Editing a nanobody against an archaeal ArsR family regulator

The target was an ArsR family transcriptional regulator, or possibly one domain of it, from a Candidatus Woesearchaeota archaeon. Its site was a largely helical surface, with exposed hydrophobic side chains among charged ones.

Target sequence: MSKISEEKITKIKEEILSVLYEKSPKALFTKNIADLVIRDITFTQKLLLELEKKNLVSQVSKNSKGQDYLARKRWKLNPKVYSTYQKLV

Starting nanobody: QVQLQESGGGLVEAGGSLRLSCLGSGLISSIKGMGWFRQAPGKEREFVASIRRSDGRTNYADSVKGRFTISRDNAKNTVYLQMSSLKPEDTAVYYCAGPYRILNIVWGQGTQVTVSS

Backbone model:
């Protein structure tokens, strides 16, 4: 089951965070993030869920009566983590 | 890895001064800046001051401008917070912080500053 080392997974997560940082405060669809980091959508979503568990990213859900919107998740950086990081860089 | 350790906290009377130090160790050269936050009892942690590694640019919270000065000694991997004209409302635990990797923030353990009236 160890297709990708933990170190490589960490680097890919950092790429995802970099993309979201550069686009902040705009939220991006999972597909857009996957395209930017050159990874498949399913793997990218798995990593985004792991980053969400660590409170680094947040899902942006919009209930606009379209179920298509519930199936297409958007992601942005956690605002508090982003603002704290910005004060330091 | 990066570790940060604060020192210099203590008890001081209003109007007095203290100098806090934050010693960085490990891969400190990968940190783009360092700064100070503080947390008073029952309040959220708040930004105090920061200094950017590359050019030394400083940033201060409005509540401390003109009273606190942040500085850095790159040879010692140390950041200082010179606090002057201290007020009882400056009483808090002061934390040193630095960004390590994207959005990964390293925090020190904190040093208590108590300003008596």
């Amino acid at each position: 089951m160890s297709k990708i080392s933990e170190e490589k997974i960490t680097k890919i997560k950092e790429e995802i965070l970099s993309v979201l940082y550069e686009k902040s405060p705009k939220a991006l669809f999972t597909k857009n993030i996957a395209d930017l980091v050159i990874r498949d959508i399913t793997f990218t979503q798995k990593l985004l869920l792991e980053l969400e568990k660590k409170n680094l990213v947040s899902q942006v859900s919009k209930n606009s009566k379209g179920q298509d919107y519930l199936a297409r998740k958007r992601w942005k950086l956690n605002p508090k983590v982003y603002s704290t990081y910005q004060k330091l860089v | 890895q990066v570790q940060l350790q604060e020192s210099g906290g203590g008890l001081v009377e209003a109007g007095g001064s203290l100098r806090l130090s934050c010693l960085g160790s490990g891969l400190i050269s990968s940190i783009k800046g360092m700064g100070w936050f503080r947390q008073a009892p029952g309040k959220e942690r708040e930004f105090v001051a920061s200094i950017r590694r590359s050019d030394g640019r400083t940033n201060y919270a409005d509540s401390v401008k003109g009273r606190f000065t942040i500085s850095r000694d790159n040879a010692k991997n140390t950041v200082y917070l010179q606090m002057s004209s201290l007020k009882p409302e400056d009483t808090a635990v002061y934390y040193c912080a630095g960004p390590y990797r994207i959005l990964n923030i390293v925090w020190g353990q904190g040093t208590q500053v108590t300003v008596s009236s």

Numbering runs sequentially along each chain and follows no antibody scheme. Every structure, and every verdict on whether an edit helped binding, was computed rather than measured.

At the start, the binder's CDR3 laid P99, I102, L103 and I105 over a target patch including L17, Y21, Y85 and L88, while its R101 formed a salt bridge with target E14. This design was the first lead, and each mutant was made from the current lead.

Within the binder, the A97W edit was predicted to decrease affinity sharply. At the base of CDR3, alanine had only grazed target L88. No reliable pose emerged with tryptophan, which suggested that there was no room for its large ring.

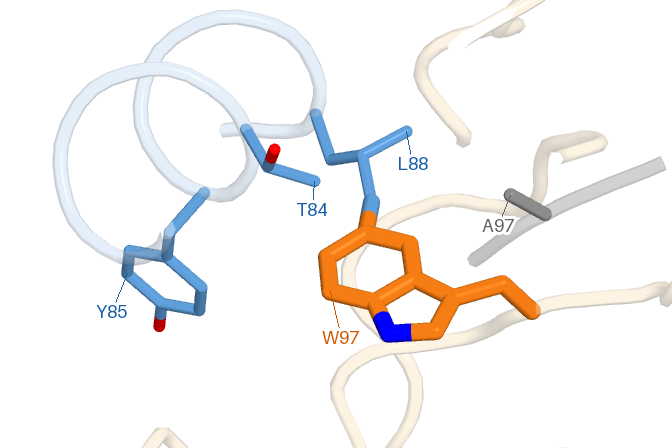
A97W near target T84, Y85 and L88, with the old side chain gray, the new one orange and target residues blue. These views use one predicted model apiece and draw its polar contacts as dashes; only those that persist from model to model count as bonds in the text.

In the modelled complex, the I102P mutant bound less favorably than the current lead. This CDR3 isoleucine had rested against target E14, L17 and Y21. The mutant's placement was uncertain, but proline offers less hydrophobic reach and may have distorted the loop.

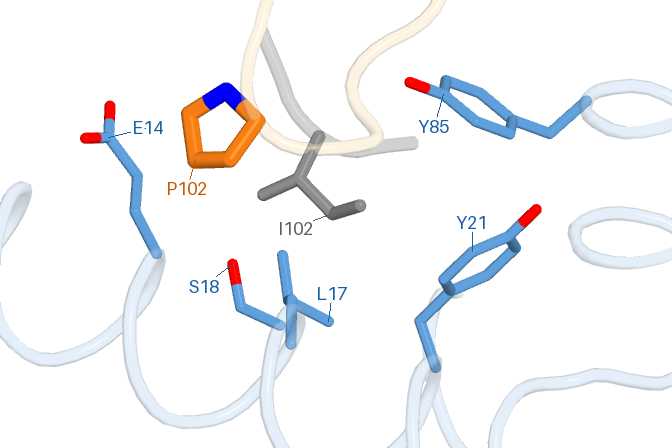
I102P beside target E14, L17 and Y21.

K32F, in CDR1, was predicted to be detrimental to binding. Lysine had leaned on target V89. A hydrophobic ring might seem a natural partner for valine, but there was no dependable pose to show why it fared worse.

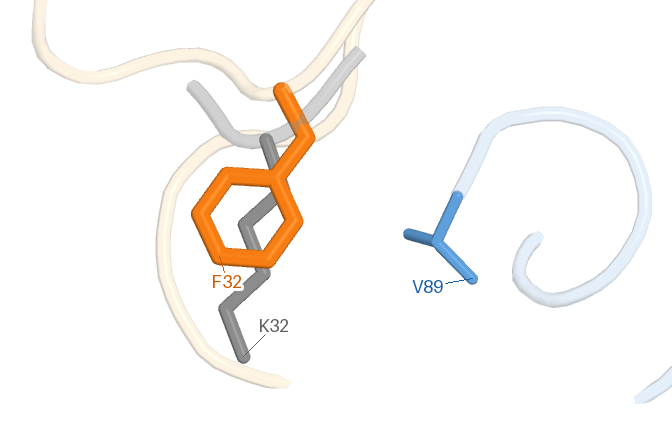
K32F beside target V89.

The CDR3 edits I102V+L103Q+I105V lowered predicted affinity. The original residues had covered target L17, Y21, Y85 and their neighbors. Shortening both isoleucines while making the leucine polar plausibly thinned that cover, although the new arrangement was unresolved.

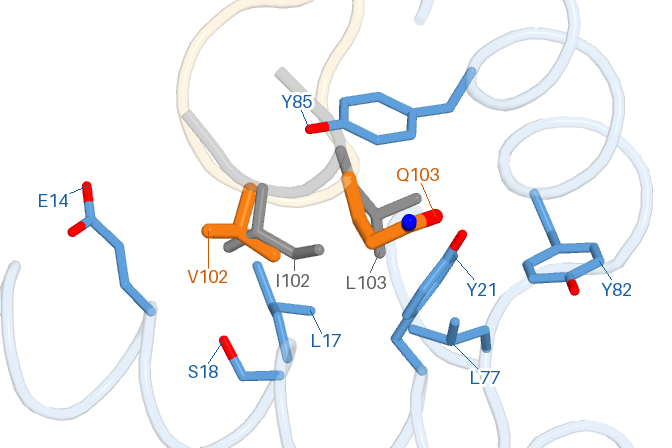
L103Q and I102V among target L17, Y21, L77 and Y85.

The S50R+I102L+L103Q mutant was modelled to bind more favorably and became the current lead. Binder Q103 left the hydrophobic patch and hydrogen-bonded to the backbone of target T10 and, through both side chain and backbone, to E14. Binder L102 covered target L17, Y21 and Y85 and added its own backbone bond to E14, while R101 lost its salt bridge.

In CDR2, position 50 traded a bond to the backbone of target K87 for contact with L88. Binder K32 and R52 gained hydrogen bonds to target Y85 and the V89 backbone, respectively. No edit could be credited alone, and L103Q had now appeared in both a loss and a gain.

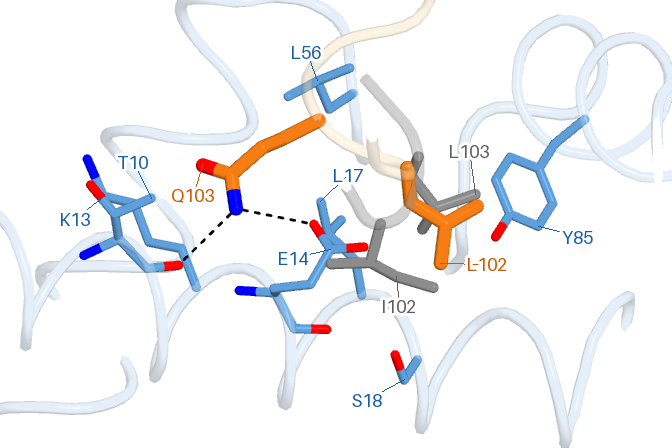
L103Q and I102L near target T10, E14 and L17, with the old binder laid onto the new pose.

Q103M was expected to hurt binding relative to the current lead. Methionine returned to the target's hydrophobic patch at L17, Y21, L77 and Y85, giving up the bonds to T10 and E14. Binder L102 also lost touch with Y21, so the neighbors may have competed for one surface.

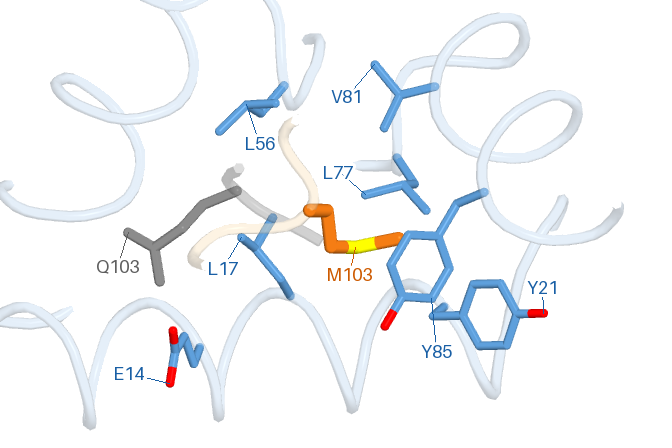
Q103M among target L17, Y21, L77 and Y85.

The Q103D edit greatly decreased computed affinity. Aspartate merely touched target L17, and the bonds from binder positions 102 and 103 to E14 disappeared. Repulsion between the acidic side chains was a likely cause, and the return of binder R101's salt bridge did not compensate.

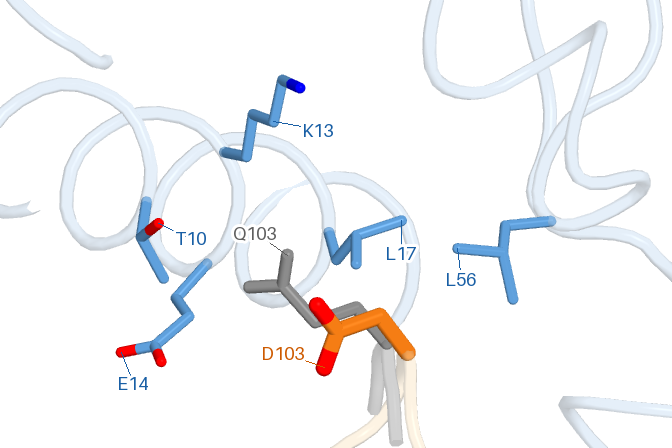
Q103D near target T10, E14 and L17.

In the modelled complex, P99A bound far more favorably, and it was carried forward. Alanine kept this CDR3 position's contacts with target Y85 and L88 but dropped V89, while binder I105 reached target V81. Such small shifts hardly explained the gain. Removing proline's backbone constraint may have let the loop settle better.

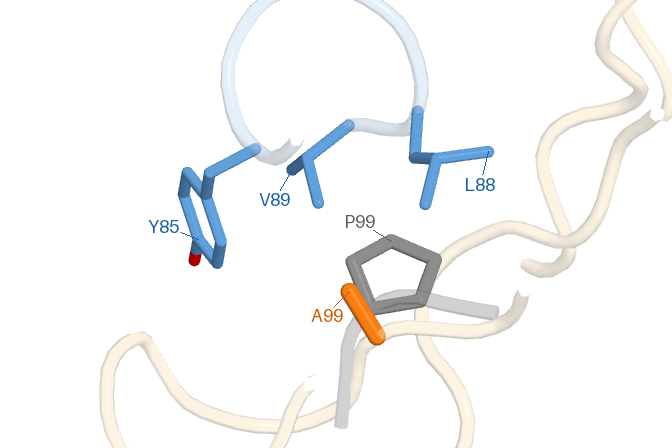
P99A beside target Y85, L88 and V89.

R101K was predicted to be about neutral and was not kept. Lysine lay against target E14 as arginine had, consistent with one long, positive side chain standing in for another. New contacts from binder Q103 to target K13 and L17 brought no clear benefit.

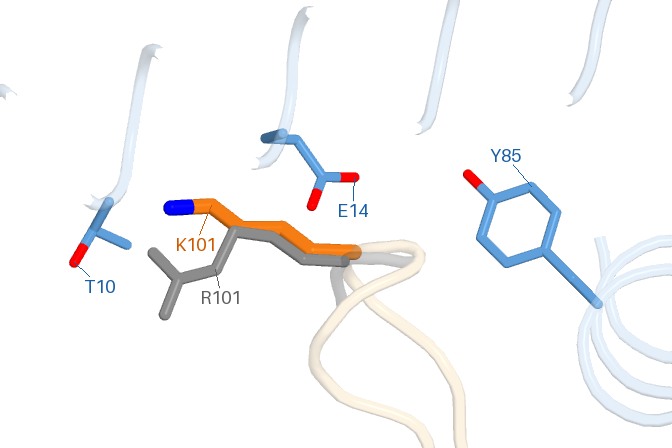
R101K near target T10, E14 and Y85.

Together, K32Y+A99S+L102T cut predicted affinity steeply and left no trustworthy pose. Binder K32 had touched target V89, while A99 and L102 had covered L17, Y21, Y85 and L88 between them. Hydroxyl groups probably suited that greasy surface poorly, though the tyrosine could also have contributed.

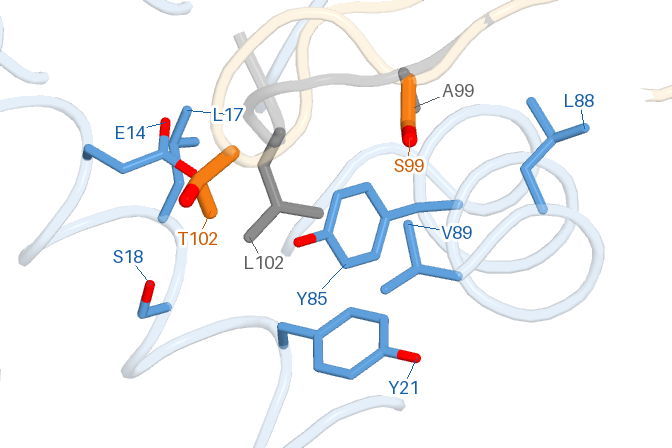
L102T and A99S near target L17, Y85 and L88, with the mutant laid onto the earlier design's pose.

The K32D+G33R+R101Y mutant was computed to bind far less favorably. The replaced residues had met target V89, L88 and E14, respectively, the glycine only faintly. With the new geometry uncertain, the charge reversal in CDR1 could not be separated from the added bulk or the aromatic ring.

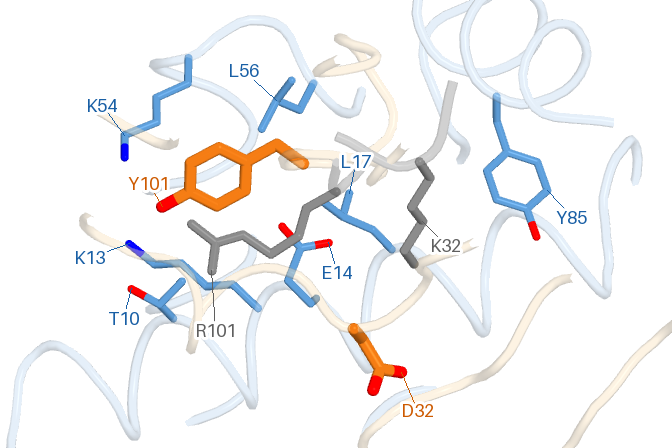
R101Y and K32D with target T10, K13, E14 and Y85.

K32W+G98F+I105L was expected to be highly detrimental. Binder K32 had contacted target V89, G98 had skimmed L88, and I105 had lain along V81, T84 and Y85. The mutant could not be placed reliably, perhaps because the new rings crowded the target's C-terminal end.

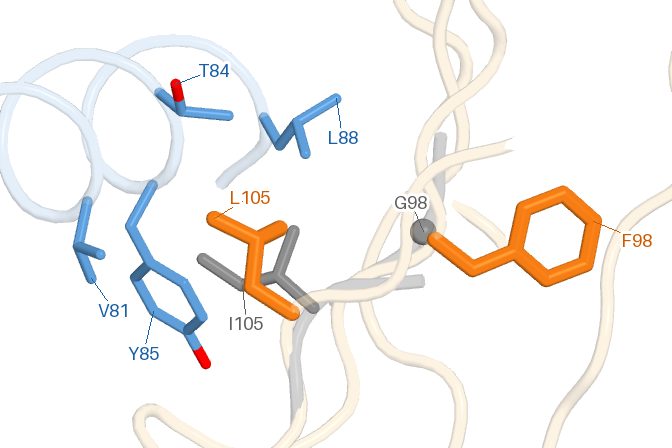
I105L and G98F near target V81, T84, Y85 and L88.

Within the binder, R101S increased predicted affinity, and it joined the current lead. Serine still touched target E14, binder Q103 gained contact with target L17 and L56, and A97 lost its contact with L88. Since lysine had changed little, shedding length or positive charge probably helped the loop sit closer.

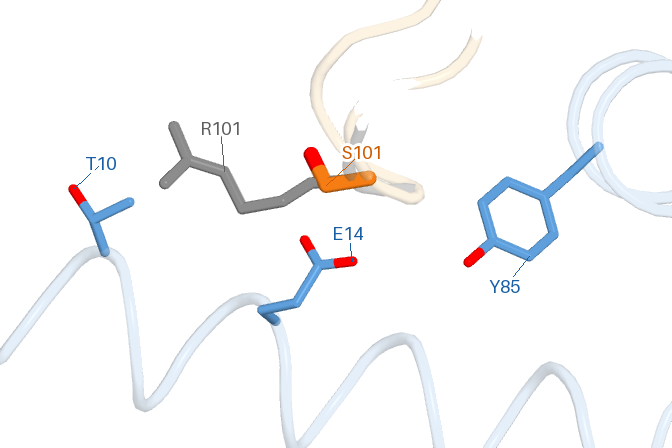
R101S near target T10, E14 and Y85.

As modelled, R50K+L102N+I105Q bound far less favorably and had no convincing pose. In the current lead, binder R50 hydrogen-bonded to the backbone of target K87 and L88, while L102 and I105 supplied hydrophobic cover. Lysine might not have reproduced arginine's bonds, and amides were probably poor partners for that nonpolar surface.

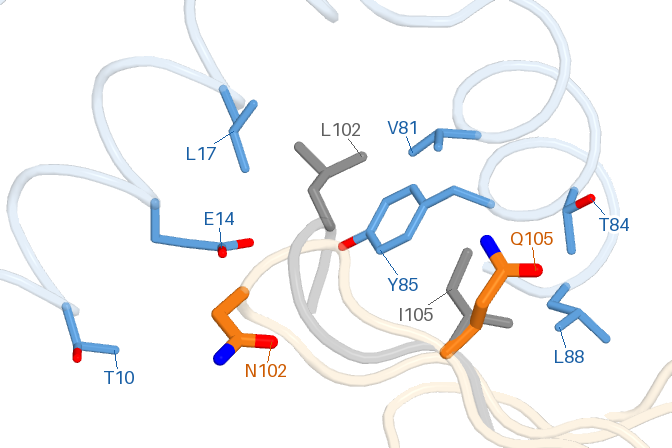
L102N and I105Q near target E14, L17 and Y85, with the mutant laid onto the earlier design's pose.

G33K+R50H+S101K was predicted to harm binding severely. Binder K33 reached target L88 and V89 and bonded to the V89 backbone, but K32 lost its hold on Y85 and V89, and R52 lost its bond to V89. H50 kept only the backbone bond to target K87, and K101 still touched E14. The new contacts apparently displaced more useful ones.

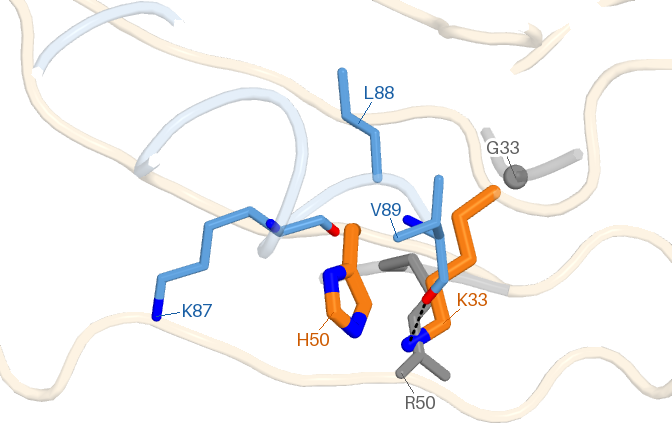
R50H and G33K beside target K87, L88 and V89.

The R50Y+S101Y+Q103Y edits strongly reduced computed affinity. They replaced the binder side chains that bonded to target K87, L88, T10 and E14, along with the small serine. No firm pose resulted, but bulky, rigid tyrosines were unlikely to recreate that polar network.

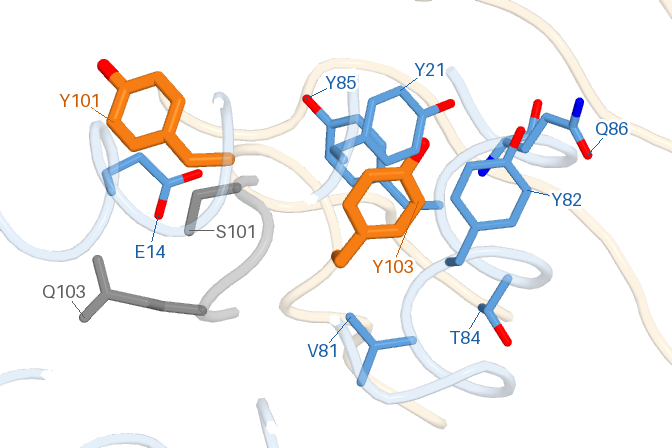
Q103Y and S101Y near target E14, Y21 and Y85, with the mutant laid onto the earlier design's pose.

In the modelled complex, G33N bound less favorably. Where glycine had barely reached target L88, asparagine pressed against it and bonded to its backbone, and binder R50 gained a bond to V89. Yet binder K32 and R52 lost the same contacts as in the mutant containing G33K, suggesting that a side chain here disturbed its neighbors.

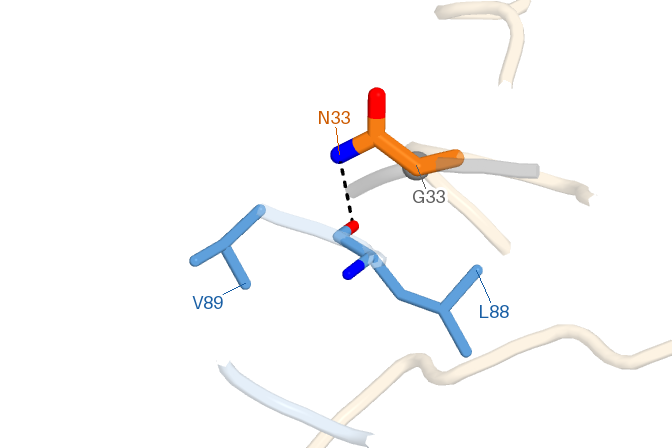
G33N beside target L88 and V89.

G35W, in CDR1, was expected to be very damaging to binding. Glycine had made only glancing contact with target L88, and the mutant's position was undetermined. As with A97W, tryptophan probably took up space that the target's leucine needed.

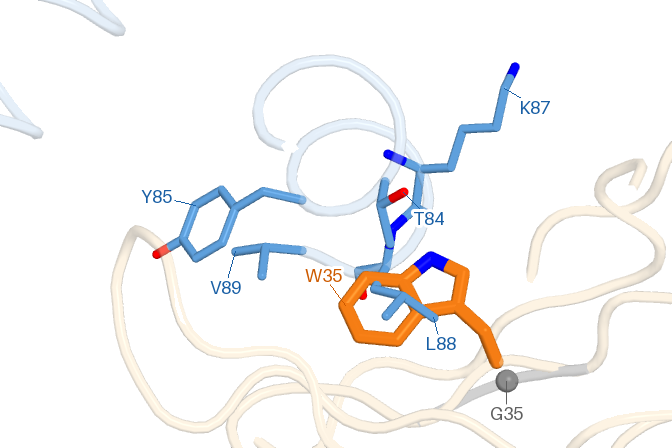
G35W near target T84, K87 and L88, with the mutant laid onto the earlier design's pose.

The best design overall carried S50R+P99A+R101S+I102L+L103Q. It was predicted to bind far better than the starting nanobody, and its interface was modelled with confidence.

Final sequence: QVQLQESGGGLVEAGGSLRLSCLGSGLISSIKGMGWFRQAPGKEREFVARIRRSDGRTNYADSVKGRFTISRDNAKNTVYLQMSSLKPEDTAVYYCAGAYSLQNIVWGQGTQVTVSS

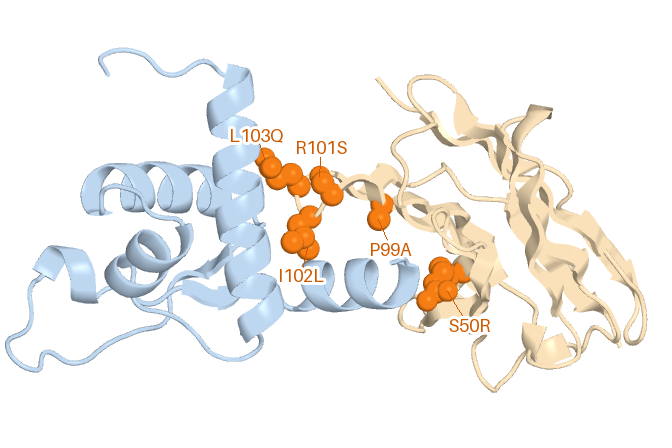
The final complex, with the target pale blue, the binder pale orange and side chains that differ from the start as orange spheres.

The predictions favored a binder that covered the target's hydrophobic patch and hydrogen-bonded to its edges. Binder L102 and I105 provided aliphatic cover for target L17, Y21, T84 and Y85, supported by framework F37, F47 and W107 on target L88, K87 and T84. At one edge, a neutral amide at binder position 103 engaged target T10 and E14 and outperformed both methionine and aspartate. At the other, binder R50 and R52 bonded to the target's C-terminal backbone, and K32 to Y85.

The predictions also favored small residues nearby in the binder: alanine at 97 and 99, serine at 101, and glycine at 33, 35 and probably 98. They disfavored bulk around target L88, acid at 103, proline at 99 or 102, an aromatic ring at 32 and, judging only from combined edits, polar side chains at 102 and 105.